A nanobody against an HTH merR-type domain

The target was an HTH merR-type domain-containing protein from the Terrabacteria group.

Target sequence: MIVDRRAPIYPIRTVAHLTGVNPRRIRAWEDQYHLLTPARTGGGHRLYSEEDVDRIRWVKAMVDRGMSLKGIQRLVESPRTAERTTERPVELAAEGRGANR

Starting nanobody, numbered sequentially along the chain: QVQLQESGGGLVMTGGSLRLSCAVSGRTSSIPIMAWFRQAPGKEREFVSGMNWRTGNTYSADSVKDRFTISRDKTKNTVYLQMNSLKPEDTAVYYCAAFSLEYSSSSPLGEPYFYWGQGTQVTVSS

Computed backbone of the complex, before any changes:
């Protein structure tokens, strides 16, 4: 069975319990620093995935060791078009001659 | 396991420069952040400078940001700390650290884990 770690399943109170970060700070990390992008319910409430909880735990561990949220944002921000598969030089939908397929 | 080995510490005069190295070895599947910490006698270990290993993005503590630079050489699997304009207050044991998430079969959630080197002494004399 494949577990989808991106599935939005945790309400904010559960995330606060799991991470030790109070809800106001969790919302601020999204709103002010864009460190999270949780899904929303039809009623507008945030739902968090397992990946979101991991990220909150990781950010908290770094803050607890004296890193600032702005510093963490700089470390994790990416000018990322490189994540798209079309960016990878060896990935081809079509064959290259000789070297591959 | 990840292993971290610092080198390059020593005695230097105020105003001098020193370059620390941290060699990374062992099996590593996801170390997103490398960092330098330091601990002066009688004080808690404190953050100095950090780097996203994949992207090269860096962040340094305000007290050192205009004097210290973190960098890497991916081909040598090594992280560096260039320390310029050294002051007696910079005297400390400097530690290399690697931040990772570790998973177990008993939880779908990752635990933050920190690998530490043994430390290298930096002494800045006046």
């Amino acid at each position: 069975m494949i577990v989808d770690r991106r599935a939005p399943i945790y309400p904010i109170r559960t995330v606060a319990h799991l991470t030790g970060v109070n809800p106001r700070r969790i919302r601020a990390w999204e709103d002010q620093y864009h460190l999270l992008t949780p899904a929303r319910t039809g009623g507008g409430h945030r739902l968090y995935s397992e990946e979101d909880v991991d990220r909150i735990r990781w950010v908290k561990a770094m803050v607890d060791r004296g890193m600032s949220l702005k510093g963490i944002q700089r470390l994790v921000e990416s000018p990322r078009t490189a994540e798209r598969t079309t960016e990878r030089p060896v990935e081809l939908a079509a064959e290259g001659r000789g070297a591959n397929r | 396991q990840v292993q971290l080995q610092e080198s390059g510490g020593g005695l230097v005069m105020t105003g001098g420069s020193l370059r620390l190295s941290c060699a990374v070895s062992g099996r590593t599947s996801s170390i997103p952040i490398m960092a330098w910490f330091r601990q002066a006698p009688g004080k808690e270990r404190e953050f100095v400078s950090g780097m996203n290993w994949r992207t090269g993005n860096t962040y340094s503590a305000d007290s050192v940001k205009d004097r210290f630079t973190i960098s890497r050489d991916k081909t040598k699997n090594t992280v560096y700390l260039q320390m310029n304009s050294l002051k007696p207050e910079d005297t400390a044991v400097y530690y290399c650290a690697a931040f990772s998430l570790e998973y177990s079969s008993s939880s779908p959630l990752g635990e933050p884990y920190f690998y530490w080197g043994q430390g290298t002494q930096v002494t800045v004399s006046s």

All structures and binding effects were predicted rather than measured, and they may be mistaken.

With N52S in CDR2, the binder's hold on the target was predicted to stay about the same. Asn52 had hydrogen-bonded to the backbone of the target's Leu75, which the shorter serine only grazed. The pose shifted and the binder's Asn57 packed against the target's Arg74, perhaps offsetting the loss. The starting design remained the template, the best design so far.

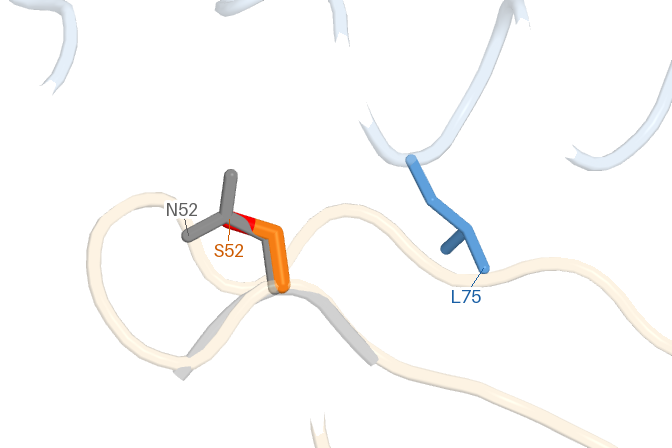
N52S beside the target's Leu75, with the old binder laid onto the new pose, the old side chain gray, the new one orange and target residues blue. Dashes in these pictures mark polar contacts in a single prediction; the text goes by what most predictions agree on, which may be fewer bonds.

The next trial examined I33L in CDR1, and the result was a predicted loss relative to the template. Ile33 had rested on the target's helical residues Trp58, Met62 and Leu75. Leucine, equal in size but branched differently, missed Met62 in a shifted pose, suggesting that shape mattered as well as hydrophobicity.

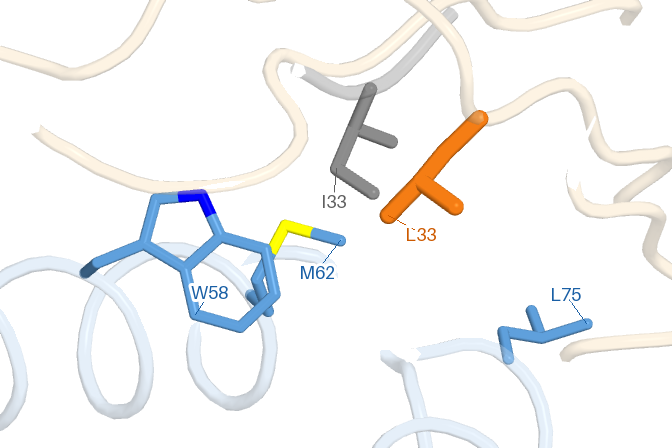
I33L with the target's Trp58, Met62 and Leu75.

The binder carrying F99W in CDR3 underperformed the template in modelled binding. Phe99 had packed on the target's Met62, whereas tryptophan lay against Trp58, leaving Met62 to the binder's Phe114. The larger ring probably fitted this hydrophobic patch less well.

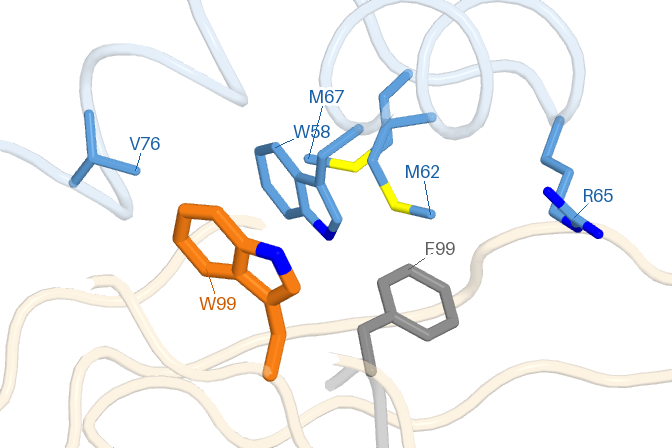
F99W with the target's Trp58, Met62, Arg65, Met67 and Val76.

Following L109A in CDR3, the complex showed impaired predicted binding. Leu109 had only brushed the target's Asp54 and Arg57, and alanine kept just the touch on Arg57. Such faint contacts hardly explained the loss, although the pose also moved.

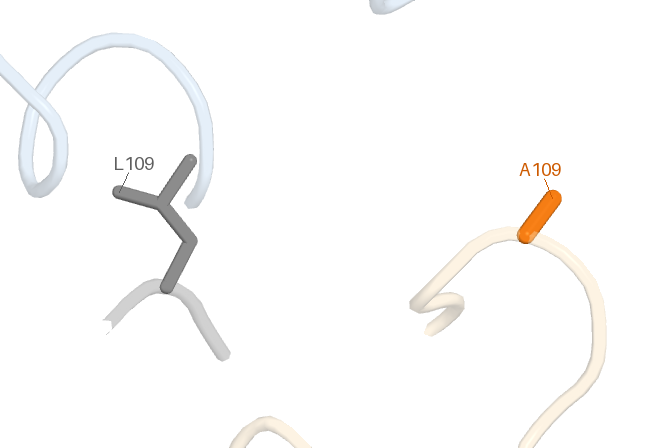
L109A, with the old binder laid onto the new pose and no target residue near enough to draw.

With Y103F in CDR3, the hold was predicted to loosen. Tyr103 had lain at the edge of the target's Arg5 and Asp54, while phenylalanine, lacking the hydroxyl, packed on its Arg55. In the altered pose, the binder's Ile33 left the target's Trp58 and Met62, and Asn57 lost its hydrogen bond to the target's Arg74 backbone. New packing elsewhere apparently did not compensate.

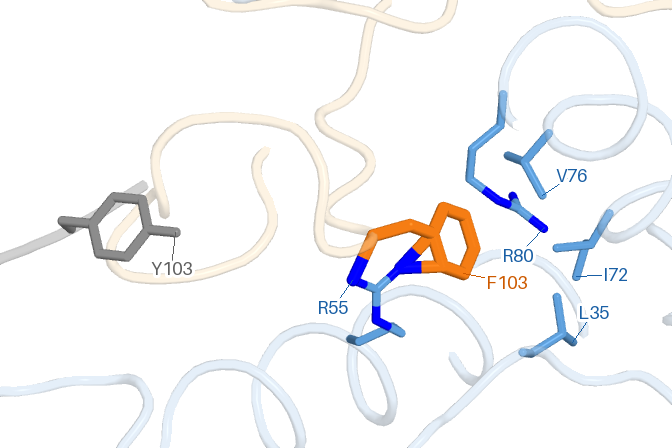
Y103F with the target's Leu35, Arg55, Ile72, Val76 and Arg80, the old binder laid onto the new pose.

For I33T, the computed result was a loss against the template. The smaller, polar threonine gave up isoleucine's packing on the target's Trp58 and Met62 and scarcely reached Leu75. The binder shifted, and its Asn57 lost a hydrogen bond to the target's Glu77 backbone. In this setting, threonine seemed to leave the hydrophobic patch poorly covered.

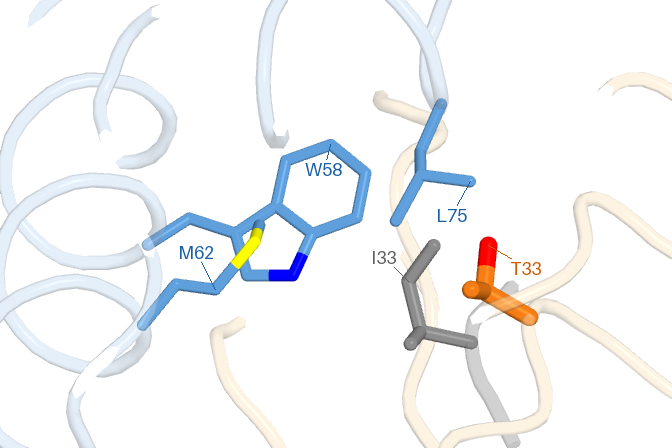
I33T with the target's Trp58, Met62 and Leu75.

The variant bearing Y59V in CDR2 fell below the template in predicted binding. Tyr59 had spanned the target's Met67, Gly71 and Leu75 while hydrogen-bonding to Ser68. Valine packed on Gly71, Arg74 and Leu75, but reached neither Met67 nor Ser68. Tyrosine's length and hydroxyl probably both suited this junction of loop and helix.

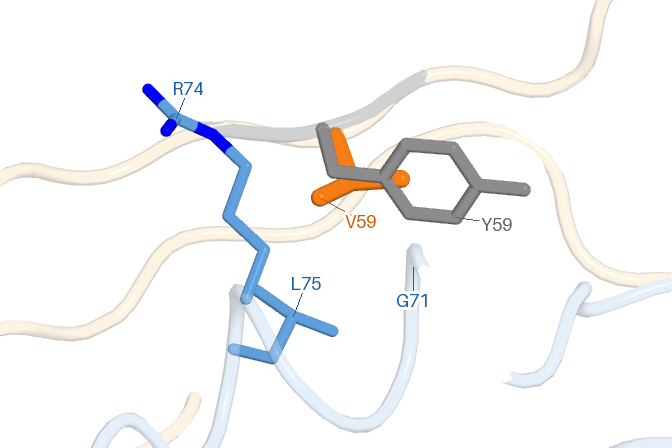
Y59V with the target's Gly71, Arg74 and Leu75, the old binder laid onto the new pose.

After F99L, the complex showed improved modelled binding. Where phenylalanine had packed only on the target's Met62, leucine engaged both Trp58 and Met62, and the adjusted pose brought the binder's framework Trp116 against the target's Arg65. Taken with the tryptophan result, this suggested that a compact aliphatic side chain fitted better here than a ring. This variant became the template.

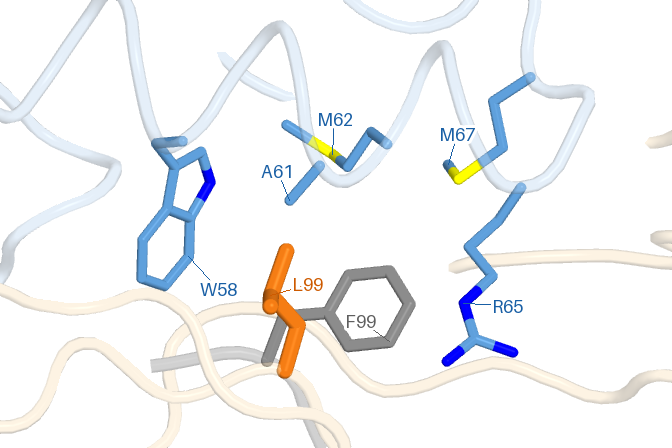
F99L with the target's Trp58, Ala61, Met62, Arg65 and Met67.

With P32K in CDR1, the hold was expected to remain much as it was. Lysine, whose side chain has a long hydrocarbon stem, packed on the target's Trp58 as proline had. The binder's Arg54 gained a salt bridge with the target's Glu77, while Asn57 lost its bond to the target's Arg74 backbone. The exchange appeared roughly even, and the template was kept.

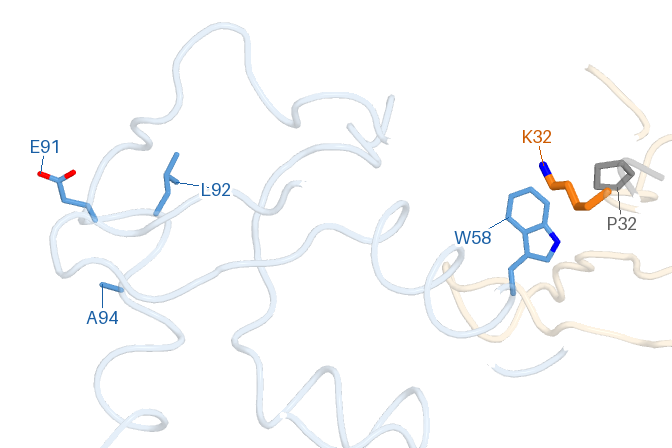
P32K with the target's Trp58, Glu91, Leu92 and Ala94.

Testing N52L gave a predicted loss relative to the template. Leucine packed on the target's Leu75 instead of hydrogen-bonding to its backbone, and the binder's Asn57 moved its own bond from the target's Arg74 to Leu75. Since serine had forfeited the same bond without penalty, leucine's bulk or the accompanying change of pose was the likelier cause.

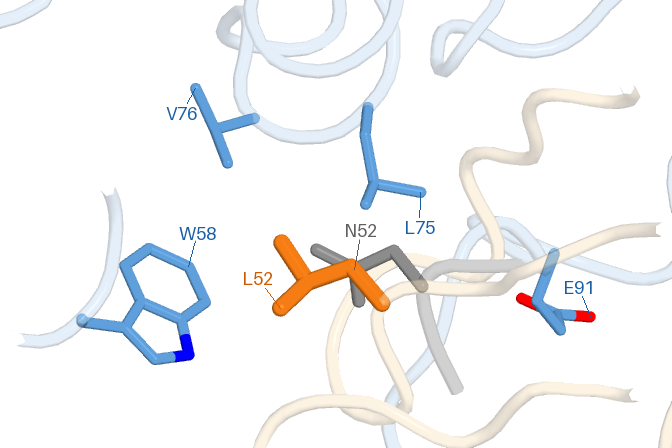
N52L with the target's Trp58, Leu75, Val76 and Glu91.

The binder carrying P32K+I33T+N52L+L109V outperformed the template in predicted binding. In a shifted pose, its Lys32 and Leu52 both packed on the target's Trp58. Thr33, replacing an isoleucine that had lain on the target's Trp58 and Leu75, hydrogen-bonded to Trp58 and packed on Met62. Val109 kept leucine's contacts with the target's Glu50 and Val53 but dropped Leu18 and Arg57. The binder's Asn57 again traded the target's Arg74 backbone for that of Leu75.

Singly, on the templates of their time, I33T and N52L had been unfavorable and P32K neutral, while L109V had not been tried alone. The gain may have come from a joint fit around the target's Trp58, but no single replacement could be credited. All four were carried into the new template.

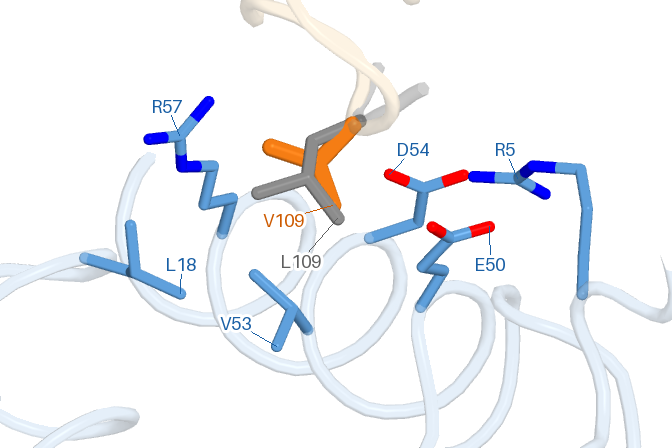
L109V with the target's Arg5, Leu18, Glu50, Val53, Asp54 and Arg57.

Following L52N+R54D+Y103G+P112V, predicted binding was severely impaired. The binder's residue 52 left the target's Trp58 to bond with the Leu75 backbone, which Asn57 released. The new aspartate, replacing an arginine with no stable contact, lay just within reach of the target's like-charged Glu77. Glycine erased Tyr103's packing and hydrogen bond with the target's Asp54, and Val112 kept proline's contact with the target's Arg57 but not Ala61. Any of these changes could have contributed.

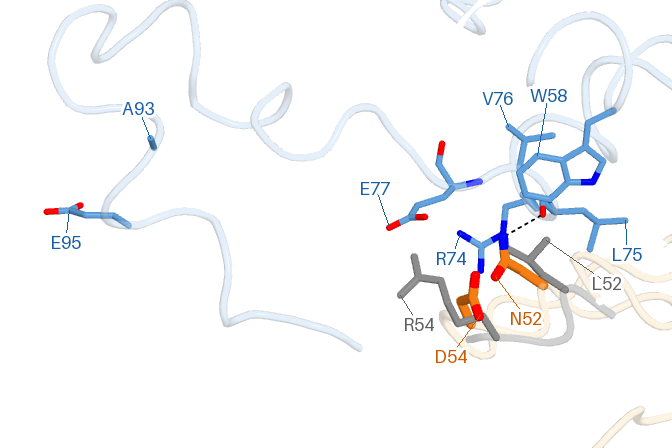
L52N and R54D with the target's Trp58, Arg74, Leu75, Val76 and Glu77.

With T58S in CDR2, the hold was predicted to be about unchanged. Threonine had merely skimmed the target's Leu75, and serine skimmed Arg74 and Leu75, so the missing methyl group seemed to matter little. The binder's Tyr59 lost a hydrogen bond to the target's Ser68 without evident cost. The template stayed.

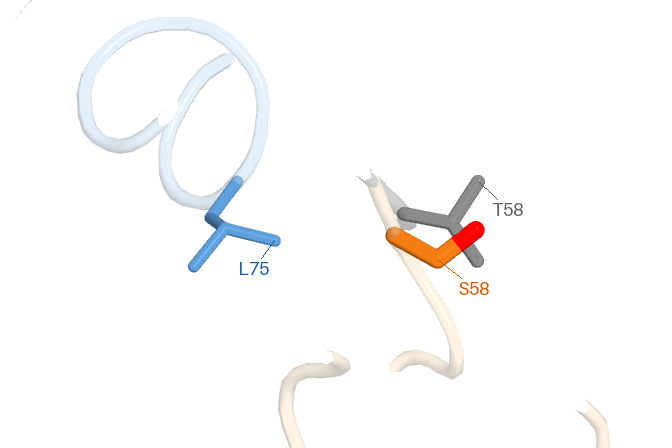
T58S with the target's Leu75.

For N57V in CDR2, the result was a large predicted loss. Asn57 had hydrogen-bonded to the backbone of the target's Leu75 and Glu77 and packed on Leu75 and Pro79. Valine retained only the Leu75 packing, and as the pose moved, the binder's Tyr59 lost its bond to the target's Ser68 backbone. Exposed backbone at the end of a helix needs polar partners, which probably explained why an amide served so much better.

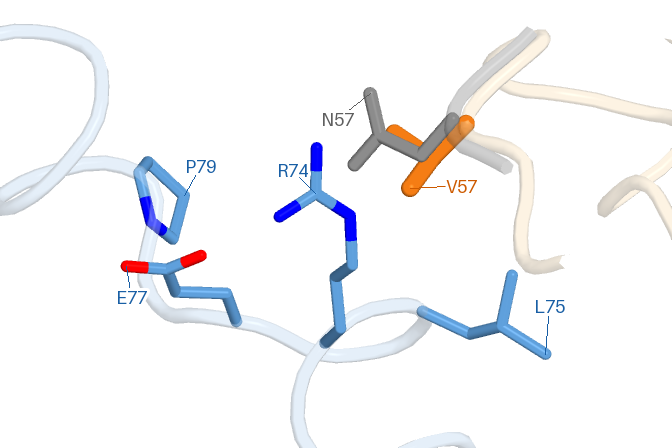
N57V with the target's Arg74, Leu75, Glu77 and Pro79.

The variant bearing Y113T in CDR3 roughly matched the template in modelled binding. Neither residue made a lasting contact with the target. The binder's framework Arg45 no longer sat close to the target's like-charged Arg65, but this brought no clear benefit, and the template was retained.

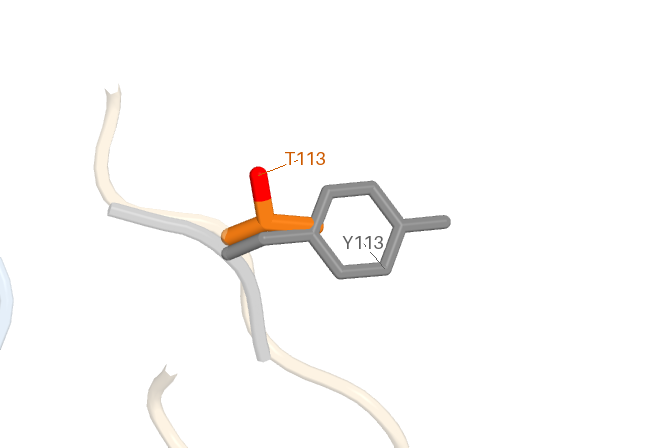
Y113T, with no target residue near enough to draw.

After T33L+Y59S+L101H+P112D, the complex showed greatly weakened predicted binding. Leu33 still packed on the target's Met62 but could not supply threonine's hydrogen bond to Trp58. Ser59 kept the target's Leu75 and bonded to the Gly71 backbone, yet abandoned Met67 and Ser68. In CDR3, His101 and Asp112 made only glancing contacts, where leucine had packed on the target's Asp54 and proline on its Arg57 and Ala61. The binder's Tyr103 also lost its bond to the target's Asp54. The damage seemed widespread and could not be assigned to one replacement.

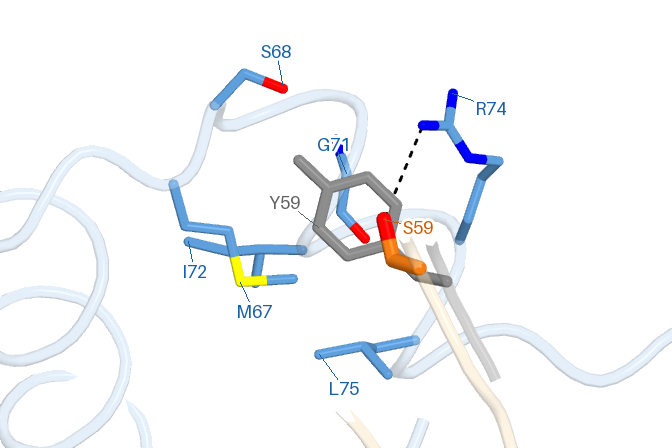
Y59S with the target's Met67, Ser68, Gly71, Ile72, Arg74 and Leu75.

With L52Y+Y103N+G110W+F114D, the hold was predicted to loosen drastically, and no reliable pose emerged, so the new contacts were unknown. In the template, Leu52 had packed on the target's Trp58, Tyr103 had bonded to its Asp54, and Phe114 had covered its Ala61 and Arg65. Gly110 had used its own backbone to hydrogen-bond with the target's Asp54 and Arg57. Tryptophan might have obstructed that close approach, though its effect was not isolated.

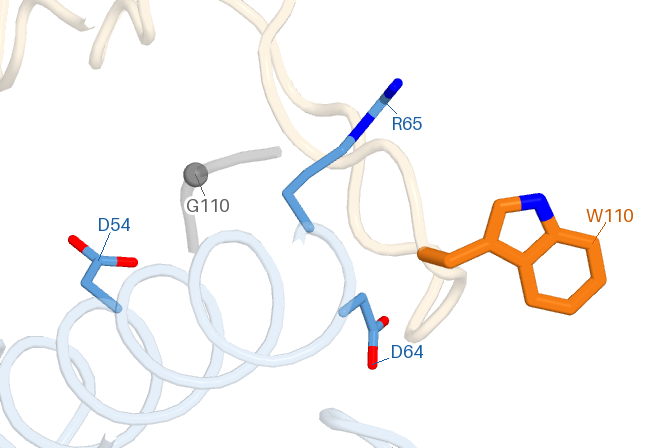
G110W with the target's Asp54, Asp64 and Arg65, the variant laid onto the earlier design's pose.

Examination of R54S in CDR2 gave approximate parity with the template in predicted binding. Neither arginine nor serine held a steady contact, and added packing of the binder's Leu52 on the target's Leu75 and Val76 made no evident difference. The arginine appeared dispensable, but the template stayed.

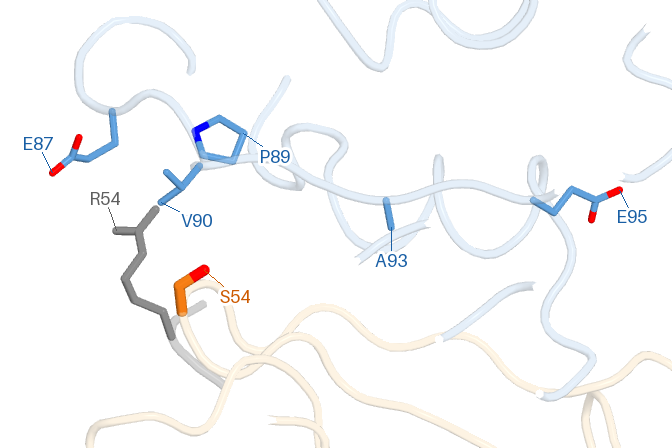
R54S with the target's Glu87, Pro89, Val90, Ala93 and Glu95.

The best design overall carried P32K+I33T+N52L+F99L+L109V. It was predicted to bind far better than the starting nanobody, with a confidently modelled interface.

Final sequence: QVQLQESGGGLVMTGGSLRLSCAVSGRTSSIKTMAWFRQAPGKEREFVSGMLWRTGNTYSADSVKDRFTISRDKTKNTVYLQMNSLKPEDTAVYYCAALSLEYSSSSPVGEPYFYWGQGTQVTVSS

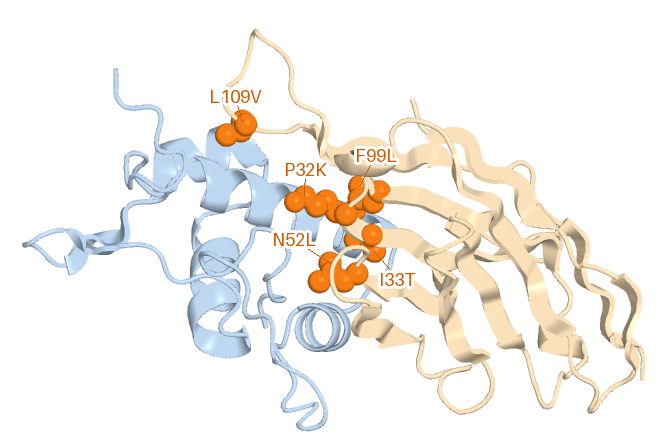
The whole final complex, with the target pale blue, the binder pale orange and the side chains that differ from the start as orange spheres.

The predictions favored covering the target's Trp58 and Met62 with modestly sized side chains: leucine rather than an aromatic ring at binder position 99, and Lys32, Thr33 and Leu52 adopted as a set with Val109. In CDR2, they favored an amide at position 57 for the backbone of the target's Leu75 and Glu77, and tyrosine at 59 to reach its Met67 and Ser68. The preferred CDR3 kept Leu101, Tyr103 and Gly110 against the target's Asp54, Glu111 in a salt bridge with its Arg57, and Pro112 and Phe114 over its Ala61, although most of these were never varied alone.

Binder positions 54, 58 and 113 tolerated the small polar residues tried. The predictions argued against valine at 57 or 59, tryptophan at 99, removing the hydroxyl at 103, shrinking 109 to alanine, and introducing Thr33 or Leu52 without their companions.